Designing a minibinder against ribosomal RNA methyltransferase H

The surface this binder covers is a largely hydrophobic patch of helices and adjoining loops, with charged residues along its edges. It belongs to ribosomal RNA large subunit methyltransferase H from Thermotoga neapolitana, and the 79-residue binder lays two helices across it.

Target sequence: MRIRIVVGGKLDNFIKMGVDHYKKFLRRFCKTEIIELKRTHGGSVEEIVKRETEELKKRVLPGSLMVVMDRRGENLSSEEFAGFLKEVEMKGKDITFLIGGPYGLSEEILSEAHRVFSLSRMTFTHGMSVLIVLEQVFRAFKIIRGENYHY

Starting binder: GKEEEEEEEIIREMQEEFNEYMKKKFAEMMKQFKEIEKNGDGEDDEEEEEEYEEYFSRFFRELRKFIREVEEAEKKIRQ

Predicted complex (target, then binder):
């Protein structure tokens, strides 16, 4: 299984350190890839959001499930998320997670996504969102494999 | 209304403070990892990965605890 995360902004160095550690933790479960997009400049906020959303969509792995991370989506328990990942793995499919930049995502992407998940009702920075998604994926594989995940 | 705008501003500021606090805590943890790497030589690399995993687990458990606290505070403000 390949898991791609496309994020609409650059990641701070301390976030990248965390990302590198999670990629190591995940190596025996899946292949992970993080794509950081450059910000779009010029135009109204609405025009920027639309262009940034289109750039995220261009990076979706062909044939993968497109999962949008947005607070308007479903809030799953760790067990429910593990069930989702298990289903995708059983179908031999890959996943692309889309995380918006500072301006968020255009509303139209929510209807185009295969699934829309929420990390919380709160808004997180895009860097923290990447880390939370990686942690949730790691926890899910521990559940799927019946391994201990302490804390 | 004006009250609703004030409530949303308080919530936004609370979320901004939370995000800054959690970023600082994560950066502190990464700084601690750098100190571990300085003091450990290459002979202990396998054991280091297990220790890193435990630090991340603790961090995310605390993160979820703070998320719940902020969400409870938001409910009180809006009600």
């Amino acid at each position: 299984m390949r898991i791609r995360i496309v994020v609409g902004g650059k990641l701070d160095n301390f976030i990248k350190m965390g990302v590198d550690h999670y990629k190591k933790f995940l190596r025996r479960f899946c292949k992970t890839e993080i794509i950081e997009l450059k910000r779009t400049h010029g135009g109204s906020v609405e025009e920027i959001v639309k262009r940034e959303t289109e750039e995220l969509k261009k990076r979706v792995l062909p044939g993968s499930l497109m999962v949008v991370m947005d607070r308007r989506g479903e809030n799953l328990s760790s067990e429910e998320f593990a069930g989702f990942l298990k289903e995708v793995e059983m179908k031999g499919k890959d996943i692309t997670f889309l995380i918006g930049g500072p301006y968020g995502l255009s509303e139209e992407i929510l209807s185009e996504a295969h699934r829309v998940f929420s990390l919380s009702r709160m808004t997180f920075t895009h860097g923290m969102s990447v880390l939370i998604v990686l942690e949730q994926v790691f926890r899910a594989f521990k559940i799927i494999r019946g391994e201990n995940y302490h804390y | 209304g004006k009250e609703e705008e004030e409530e949303e501003e308080i919530i936004r500021e609370m979320q901004e403070e939370f995000n800054e606090y959690m970023k600082k805590k994560f950066a502190e943890m990464m700084k601690q990892f750098k100190e571990i790497e300085k003091n450990g030589d290459g002979e202990d690399d396998e054991e280091e990965e297990e220790e890193y995993e435990e630090y991340f687990s603790r961090f995310f458990r605390e993160l979820r605890k703070f998320i719940r606290e902020v969400e409870e505070a938001e409910k009180k403000i809006r009600q």

All structures and binding outcomes here come from computation, not measurement. Each trial mutates the best design so far, and mutations always refer to binder positions.

What happens with S57A, in the second helix, where serine hydrogen-bonds to the backbone of target His150 and rests against Tyr151? The variant ranks higher, and S57A is carried forward. Alanine sits against target His150, while binder Asp44 and Glu49 gain salt bridges to target Lys24. Alanine's preference for helices may outweigh the lost hydrogen bond.

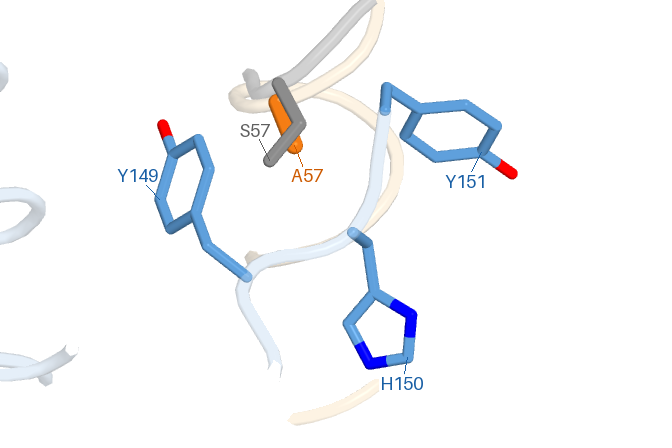
S57A beside target Tyr149, His150 and Tyr151, with the old side chain gray, the new one orange and target residues blue. Each close-up shows one of several predicted models, with close polar atoms joined by dashes; only those that persist from model to model count as bonds in the text.

How does R58K fare, given that the arginine only grazes target Tyr151? The prediction is essentially unchanged, so arginine stays. Lysine leans on that tyrosine, but one long, positive side chain seems as useful as another at this edge.

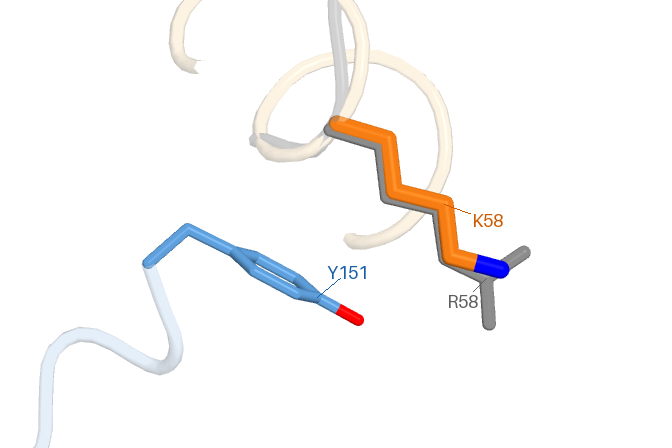
R58K beside target Tyr151.

What follows from K23M+V70Y, which replaces a first-helix lysine touching target Phe14 and a second-helix valine touching target Met122? The design is predicted to bind more tightly, and both mutations are kept. Binder Met23 reaches target Phe14, Ile15 and Met128, a greasy cluster that plausibly suits methionine better than lysine. Binder Tyr70 stays on target Met122, while binder Glu71 and Glu74 engage target Arg121. Either mutation could be responsible.

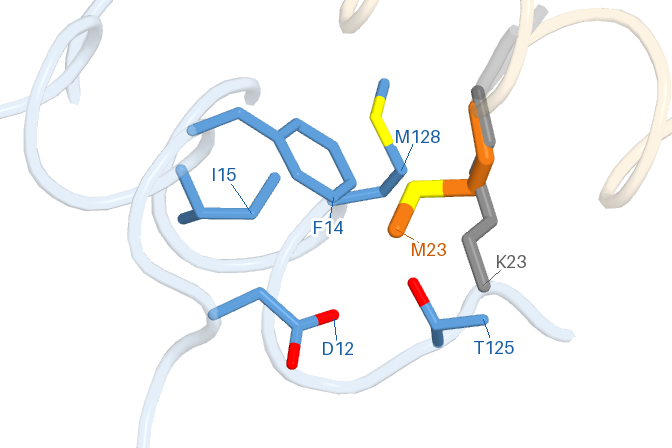
K23M among target Asp12, Phe14, Ile15, Thr125 and Met128.

Where does N19I+E49K+F56T+E74Q land? On the target, the asparagine bonds to the Thr123 backbone, the first glutamate contacts His21, Lys24 and Phe25, the phenylalanine covers Gly18, His21, Tyr22 and Phe25, and the second glutamate pairs with Arg121.

It comes out far behind in the prediction. Binder Ile19 finds hydrophobic partners, but Thr56 retains only target Tyr22, both salt bridges vanish, and the new lysine approaches target Arg27. Lost aromatic packing and poorer charge matching probably share the blame.

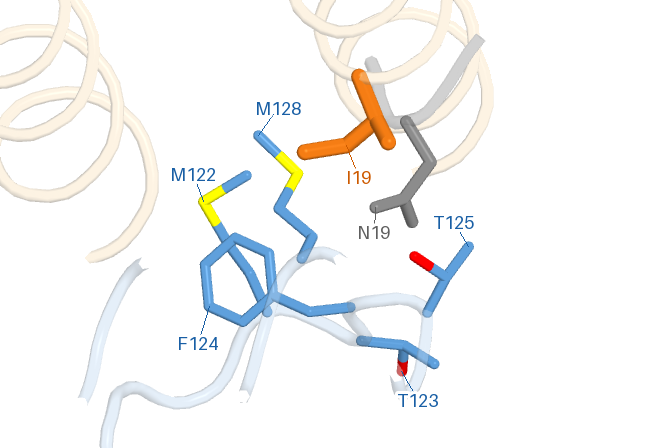
N19I with target Met122, Thr123, Phe124, Thr125 and Met128.

What does F18Y+M23R+E53P+L63E do? In order, the original residues touch target Met122 and Phe124; Phe14, Ile15 and Met128; Phe25, Phe138 and Lys142; and Ile132.

The combination is computed to be unfavorable. Binder Arg23 pairs with target Asp12 but leaves Phe14 and Ile15, and the salt bridge to target Lys142 disappears. Proline within a helix and glutamate against the nonpolar target Ile132 are further likely costs, though none is isolated.

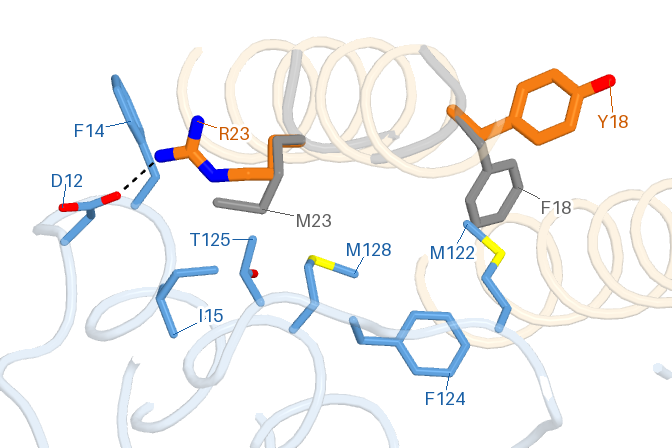
M23R and F18Y near target Asp12, Phe14, Ile15, Met122, Phe124 and Met128.

What is the effect of F26Y, adding a hydroxyl to a first-helix ring lodged among target Phe14, Ile15, Gly18 and Leu131? It ranks about level and is not adopted. Tyrosine keeps similar packing and hydrogen-bonds to the backbone of target Phe14 and Gly18, which may just repay the cost of taking its hydroxyl out of water.

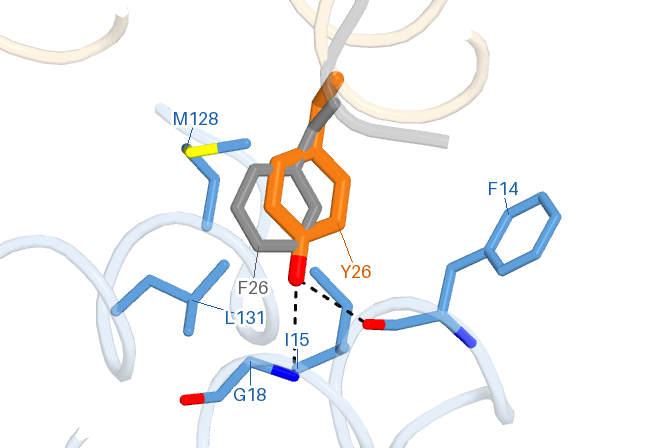
F26Y among target Phe14, Ile15, Gly18, Met128 and Leu131.

How does R58K fare on the present design, where the arginine has no lasting target contact? It ties with the best design so far and is set aside. Lysine merely brushes target Tyr151, presumably too lightly to matter.

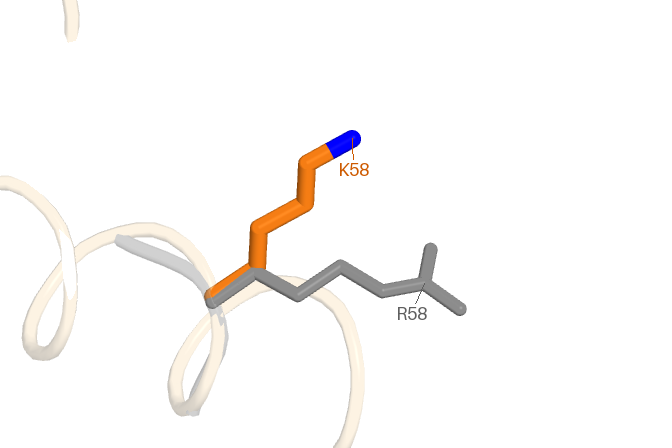
R58K, with no target residue near enough to draw.

What comes of Q15N+F18L+F26Y+R64Y? The glutamine contacts target Met122 and the Thr123 backbone, binder Phe18 touches target Met122 and Phe124, and binder Phe26 fills the site beside target Phe14. The arginine pairs with target Glu135 but lies near the like-charged Arg139.

This set comes out ahead in the prediction, and all four mutations are carried forward. Binder Asn15 keeps the backbone bond, Leu18 stays on target Met122, and binder Tyr26 makes its backbone bonds again. Binder Tyr64 hydrogen-bonds to target Glu135 and Gln136, plausibly keeping polar contact while relieving repulsion. Since F26Y alone is neutral, the gain probably involves the other mutations.

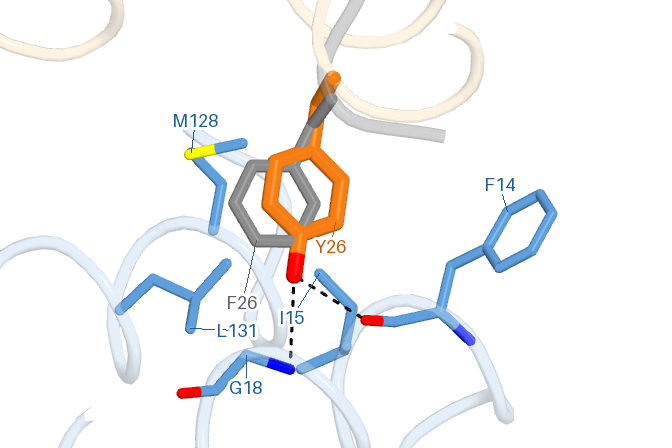
F26Y with target Phe14, Ile15, Gly18, Met128 and Leu131.

Does E49L+Y55Q change anything, when the glutamate bonds to target His21 and Lys24 and the tyrosine has no regular target partner? The ranking hardly moves, and neither is kept. Binder Leu49 lies against target Lys24 and Phe25, so nonpolar contact may substitute for the polar bonds.

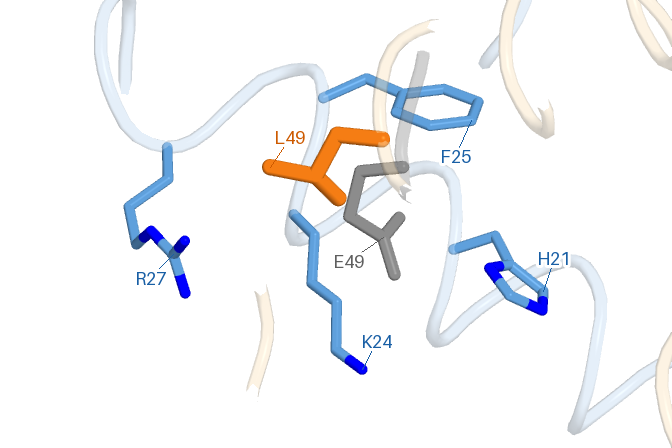
E49L near target His21, Lys24, Phe25 and Arg27.

How does K31R+E53K+A57W+R78N compare? On the target, the lysine touches Phe14, the glutamate meets Phe25 and Phe138 and pairs with Lys142, the alanine touches Tyr151, and the arginine sits near Arg121.

It ranks far lower, and the binder cannot be placed reliably, so its new contacts are unknown. Reversing a charge beside target Lys142 while adding a bulky tryptophan nearby might disturb the fit, but that is conjecture.

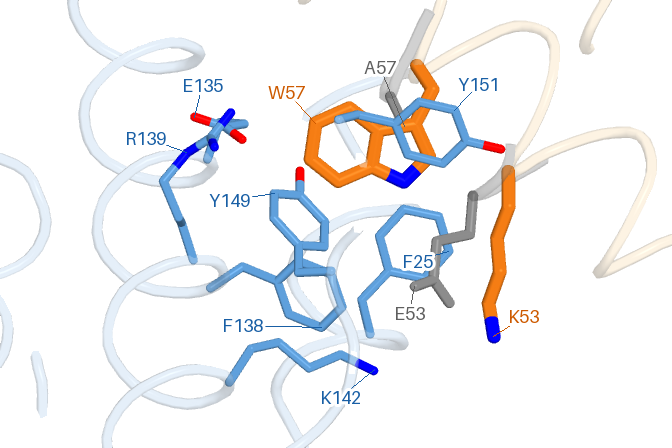
E53K and A57W, laid onto the earlier design's pose, near target Phe25, Phe138, Lys142, Tyr149 and Tyr151.

What happens when Y26R replaces the ring that bonds to the target backbone and nestles among target Phe14, Ile15, Met128 and Leu131? The variant is predicted to bind much more weakly. Arginine forms a salt bridge with target Asp12 but keeps only Phe14 of the former partners, and binder Asn19 loses its bond to target Thr123. A charge pair apparently cannot replace a ring filling this hydrophobic pocket.

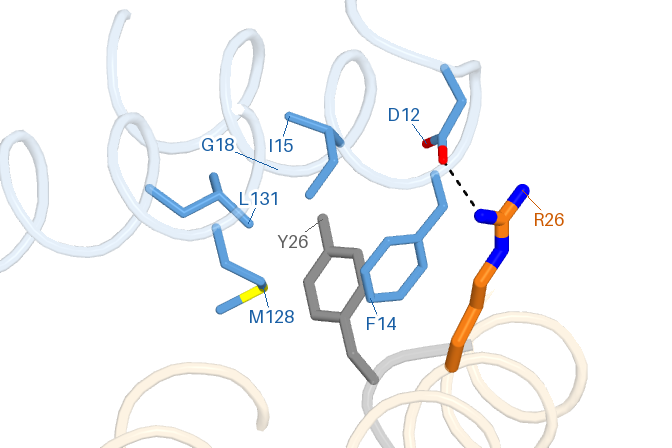
Y26R among target Asp12, Phe14, Ile15, Gly18, Met128 and Leu131.

Where does Y26I+E37K+E54D+E74Q fall? It replaces the same tyrosine, two glutamates that skim target His21 and Tyr151, and the glutamate paired with target Arg121.

It is greatly inferior by the score. Binder Ile26 reaches only target Phe14, binder Lys37 and Asp54 hold no contact, and the salt bridge is gone. Hydrophobicity without a ring's reach seems insufficient at position 26, although the other mutations may contribute.

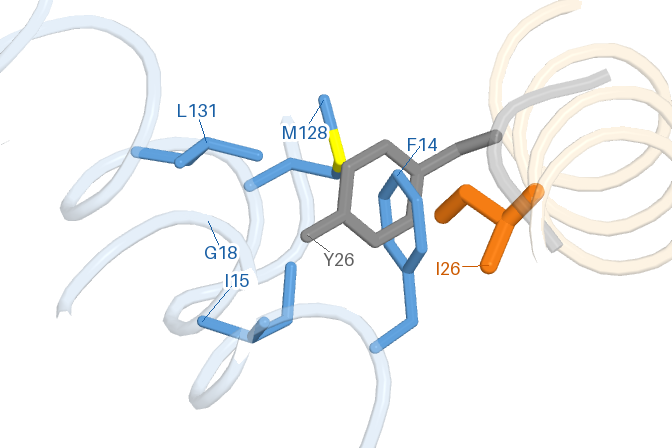
Y26I among target Phe14, Ile15, Gly18, Met128 and Leu131.

What results from A27M+K34I+A57Y+I67V? In order, the old residues touch target Phe14; Phe14 and Met17; Tyr151; and Met122 and Phe124.

The prediction is a draw, and nothing is retained. On the target, the methionine keeps Phe14, the isoleucine keeps Met17, the valine keeps Phe124, and the tyrosine shifts to Tyr149 and His150. These positions may be tolerant, or gains and losses may cancel.

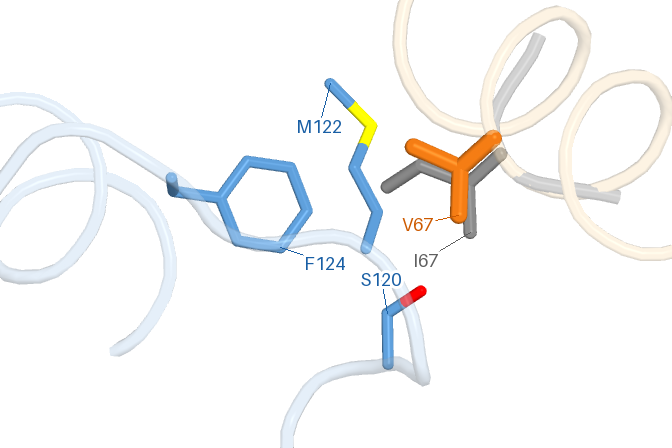
I67V beside target Ser120, Met122 and Phe124.

Does K75A matter, removing a second-helix lysine with no persistent target contact? It is computed to be neutral, and lysine remains. Alanine also stays clear of the target, which likely explains the result.

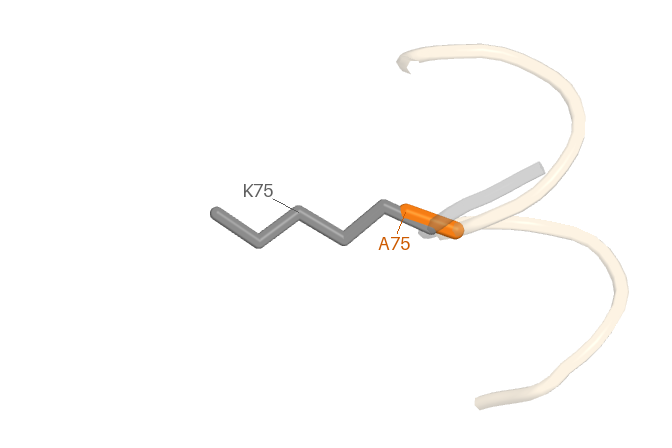
K75A, with no target residue close enough to show.

What about R61H, where the arginine lies against target Tyr151? The two designs rank alike, so arginine stays. Histidine appears to supply equivalent packing on that tyrosine, and binder Glu49 loses its bond to target His21 without evident cost.

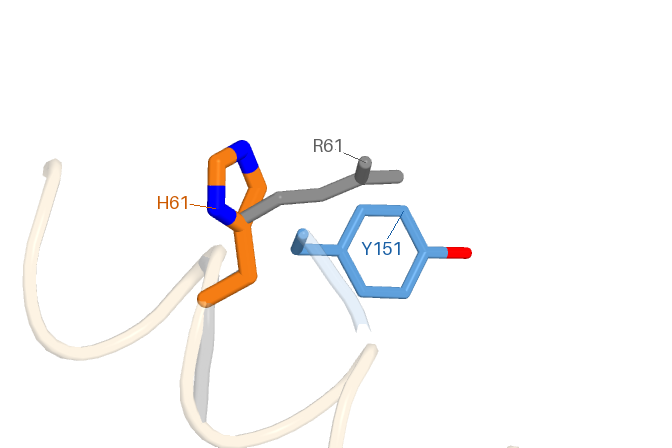
R61H beside target Tyr151.

How does M30L+F56M+A57W+R58F turn out? The methionine touches target Phe14 and Met17, the phenylalanine covers target Gly18, His21, Tyr22 and Phe25, and the alanine and, faintly, the arginine meet target Tyr151.

Binding is predicted to be weaker. Binder Leu30 keeps both partners and Trp57 spreads over target Tyr149, His150 and Tyr151, but binder Phe58 makes no lasting contact and Met56 gives up target His21. Losing the ring at position 56 is a plausible cause, as with F56T, though tryptophan at 57 also recurs from a lower-ranked set.

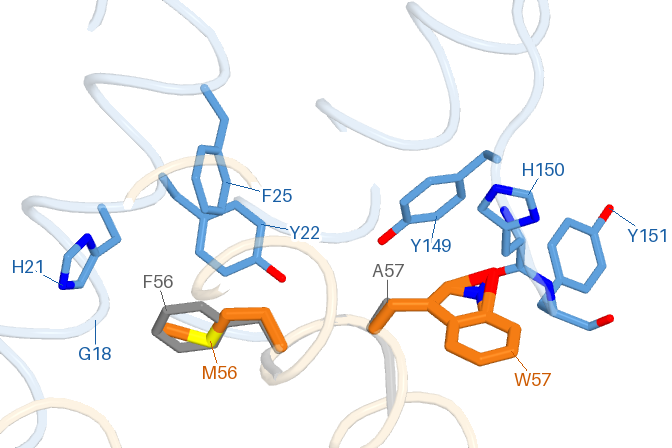
F56M and A57W with target Gly18, His21, Tyr22, Phe25, Tyr149, His150 and Tyr151.

What does E4P do to a design in which this first-helix glutamate has no stable target partner? The ranking holds steady, and the mutation is dropped. Proline makes no contact either, and is probably tolerated because the first turn of a helix has little need of the backbone hydrogen it lacks.

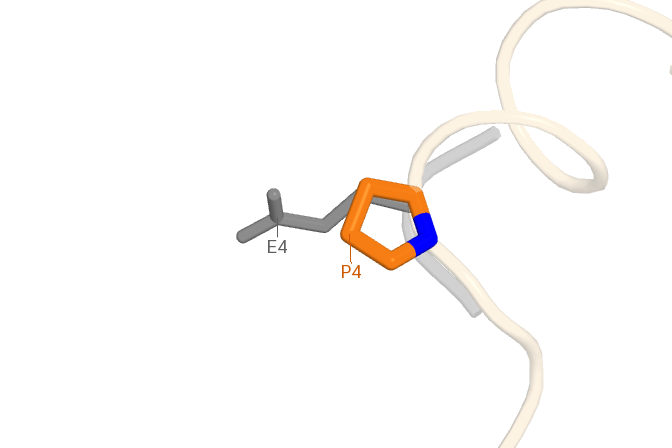
E4P, with no target residue in drawing range.

How does Y26F+K31R+Y52S+E53R perform? Besides the pocket tyrosine, it replaces a lysine on target Phe14, a tyrosine on target His21, and the glutamate paired with target Lys142.

It comes out even in the prediction and is not kept. Binder Phe26 fills the pocket, Arg31 leaves the target, and Ser52 hydrogen-bonds to target His21. Binder Arg53 loses the salt bridge but still lies on target Phe25 and Phe138. This suggests that either ring serves at 26 and that a negative charge at 53 is dispensable.

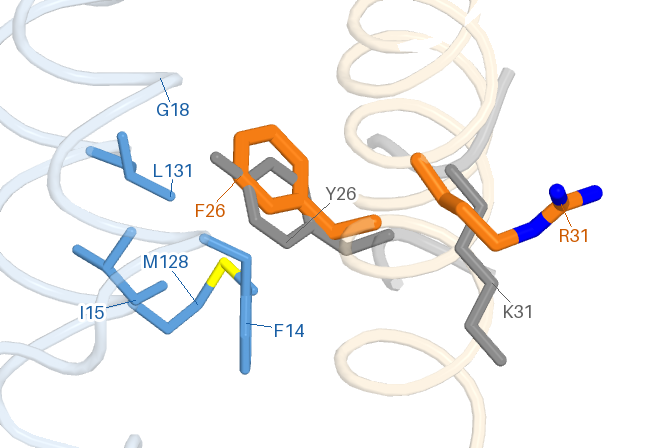
Y26F and K31R near target Phe14, Ile15, Gly18, Met128 and Leu131.

What follows from Y26N+E49Q, which puts amides in place of the pocket tyrosine and the glutamate bonded to target His21 and Lys24? The pair is computed to be strongly unfavorable. The asparagine touches only target Phe14, the glutamine keeps only target His21, and the first helix loses contacts with target Met122 and Thr123. Since leucine is tolerated at 49, the vacated pocket is the likelier cause.

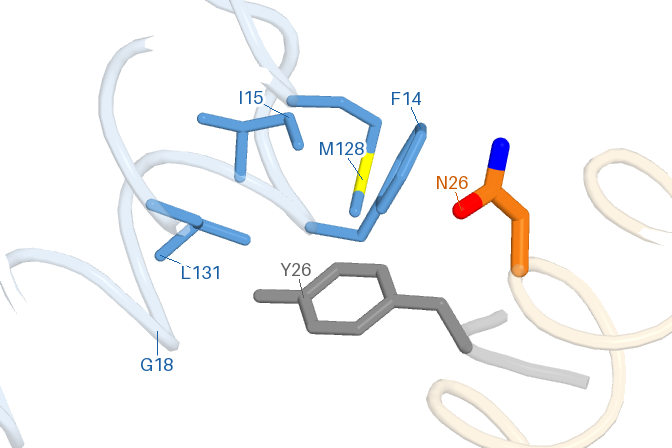
Y26N among target Phe14, Ile15, Gly18, Met128 and Leu131.

The best design overall comes from the eighth trial and carries Q15N+F18L+K23M+F26Y+S57A+R64Y+V70Y. It ranks far higher than the start, and its interface is predicted with confidence.

Final binder: GKEEEEEEEIIREMNEELNEYMMKKYAEMMKQFKEIEKNGDGEDDEEEEEEYEEYFARFFRELYKFIREYEEAEKKIRQ

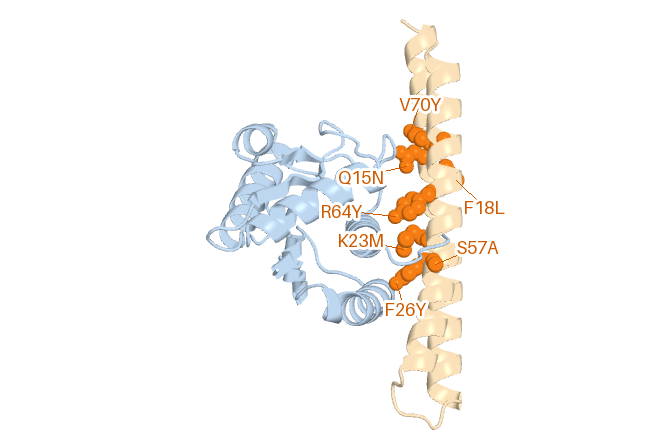
The whole final complex, with the target pale blue, the binder pale orange and side chains that differ from the start as orange spheres.

The predictions most clearly favor phenylalanine or tyrosine at binder position 26, filling the pocket around target Phe14, Ile15, Gly18 and Leu131. They also appear to favor Phe56 against target His21, Tyr22 and Phe25, although its replacements all come with other mutations. Binder Met23, Phe59, Phe60 and Leu63 extend this hydrophobic face over target Met128, Leu131 and Ile132, with 59 and 60 never varied.

Around that core, the predictions prefer alanine to serine at 57. The favored combinations also place a neutral hydrogen-bonding tyrosine at 64 beside target Glu135 and Gln136, leucine at 18 and tyrosine at 70 on target Met122, amides at 15 and 19 on the target Thr123 backbone, and glutamate at 74 opposite target Arg121.

The main thing to avoid is losing the ring at 26, even in exchange for a salt bridge. With less certainty, the predictions disfavor charge at 63, proline at 53 and tryptophan at 57, while the single mutations at 4, 58, 61 and 75 make little computed difference.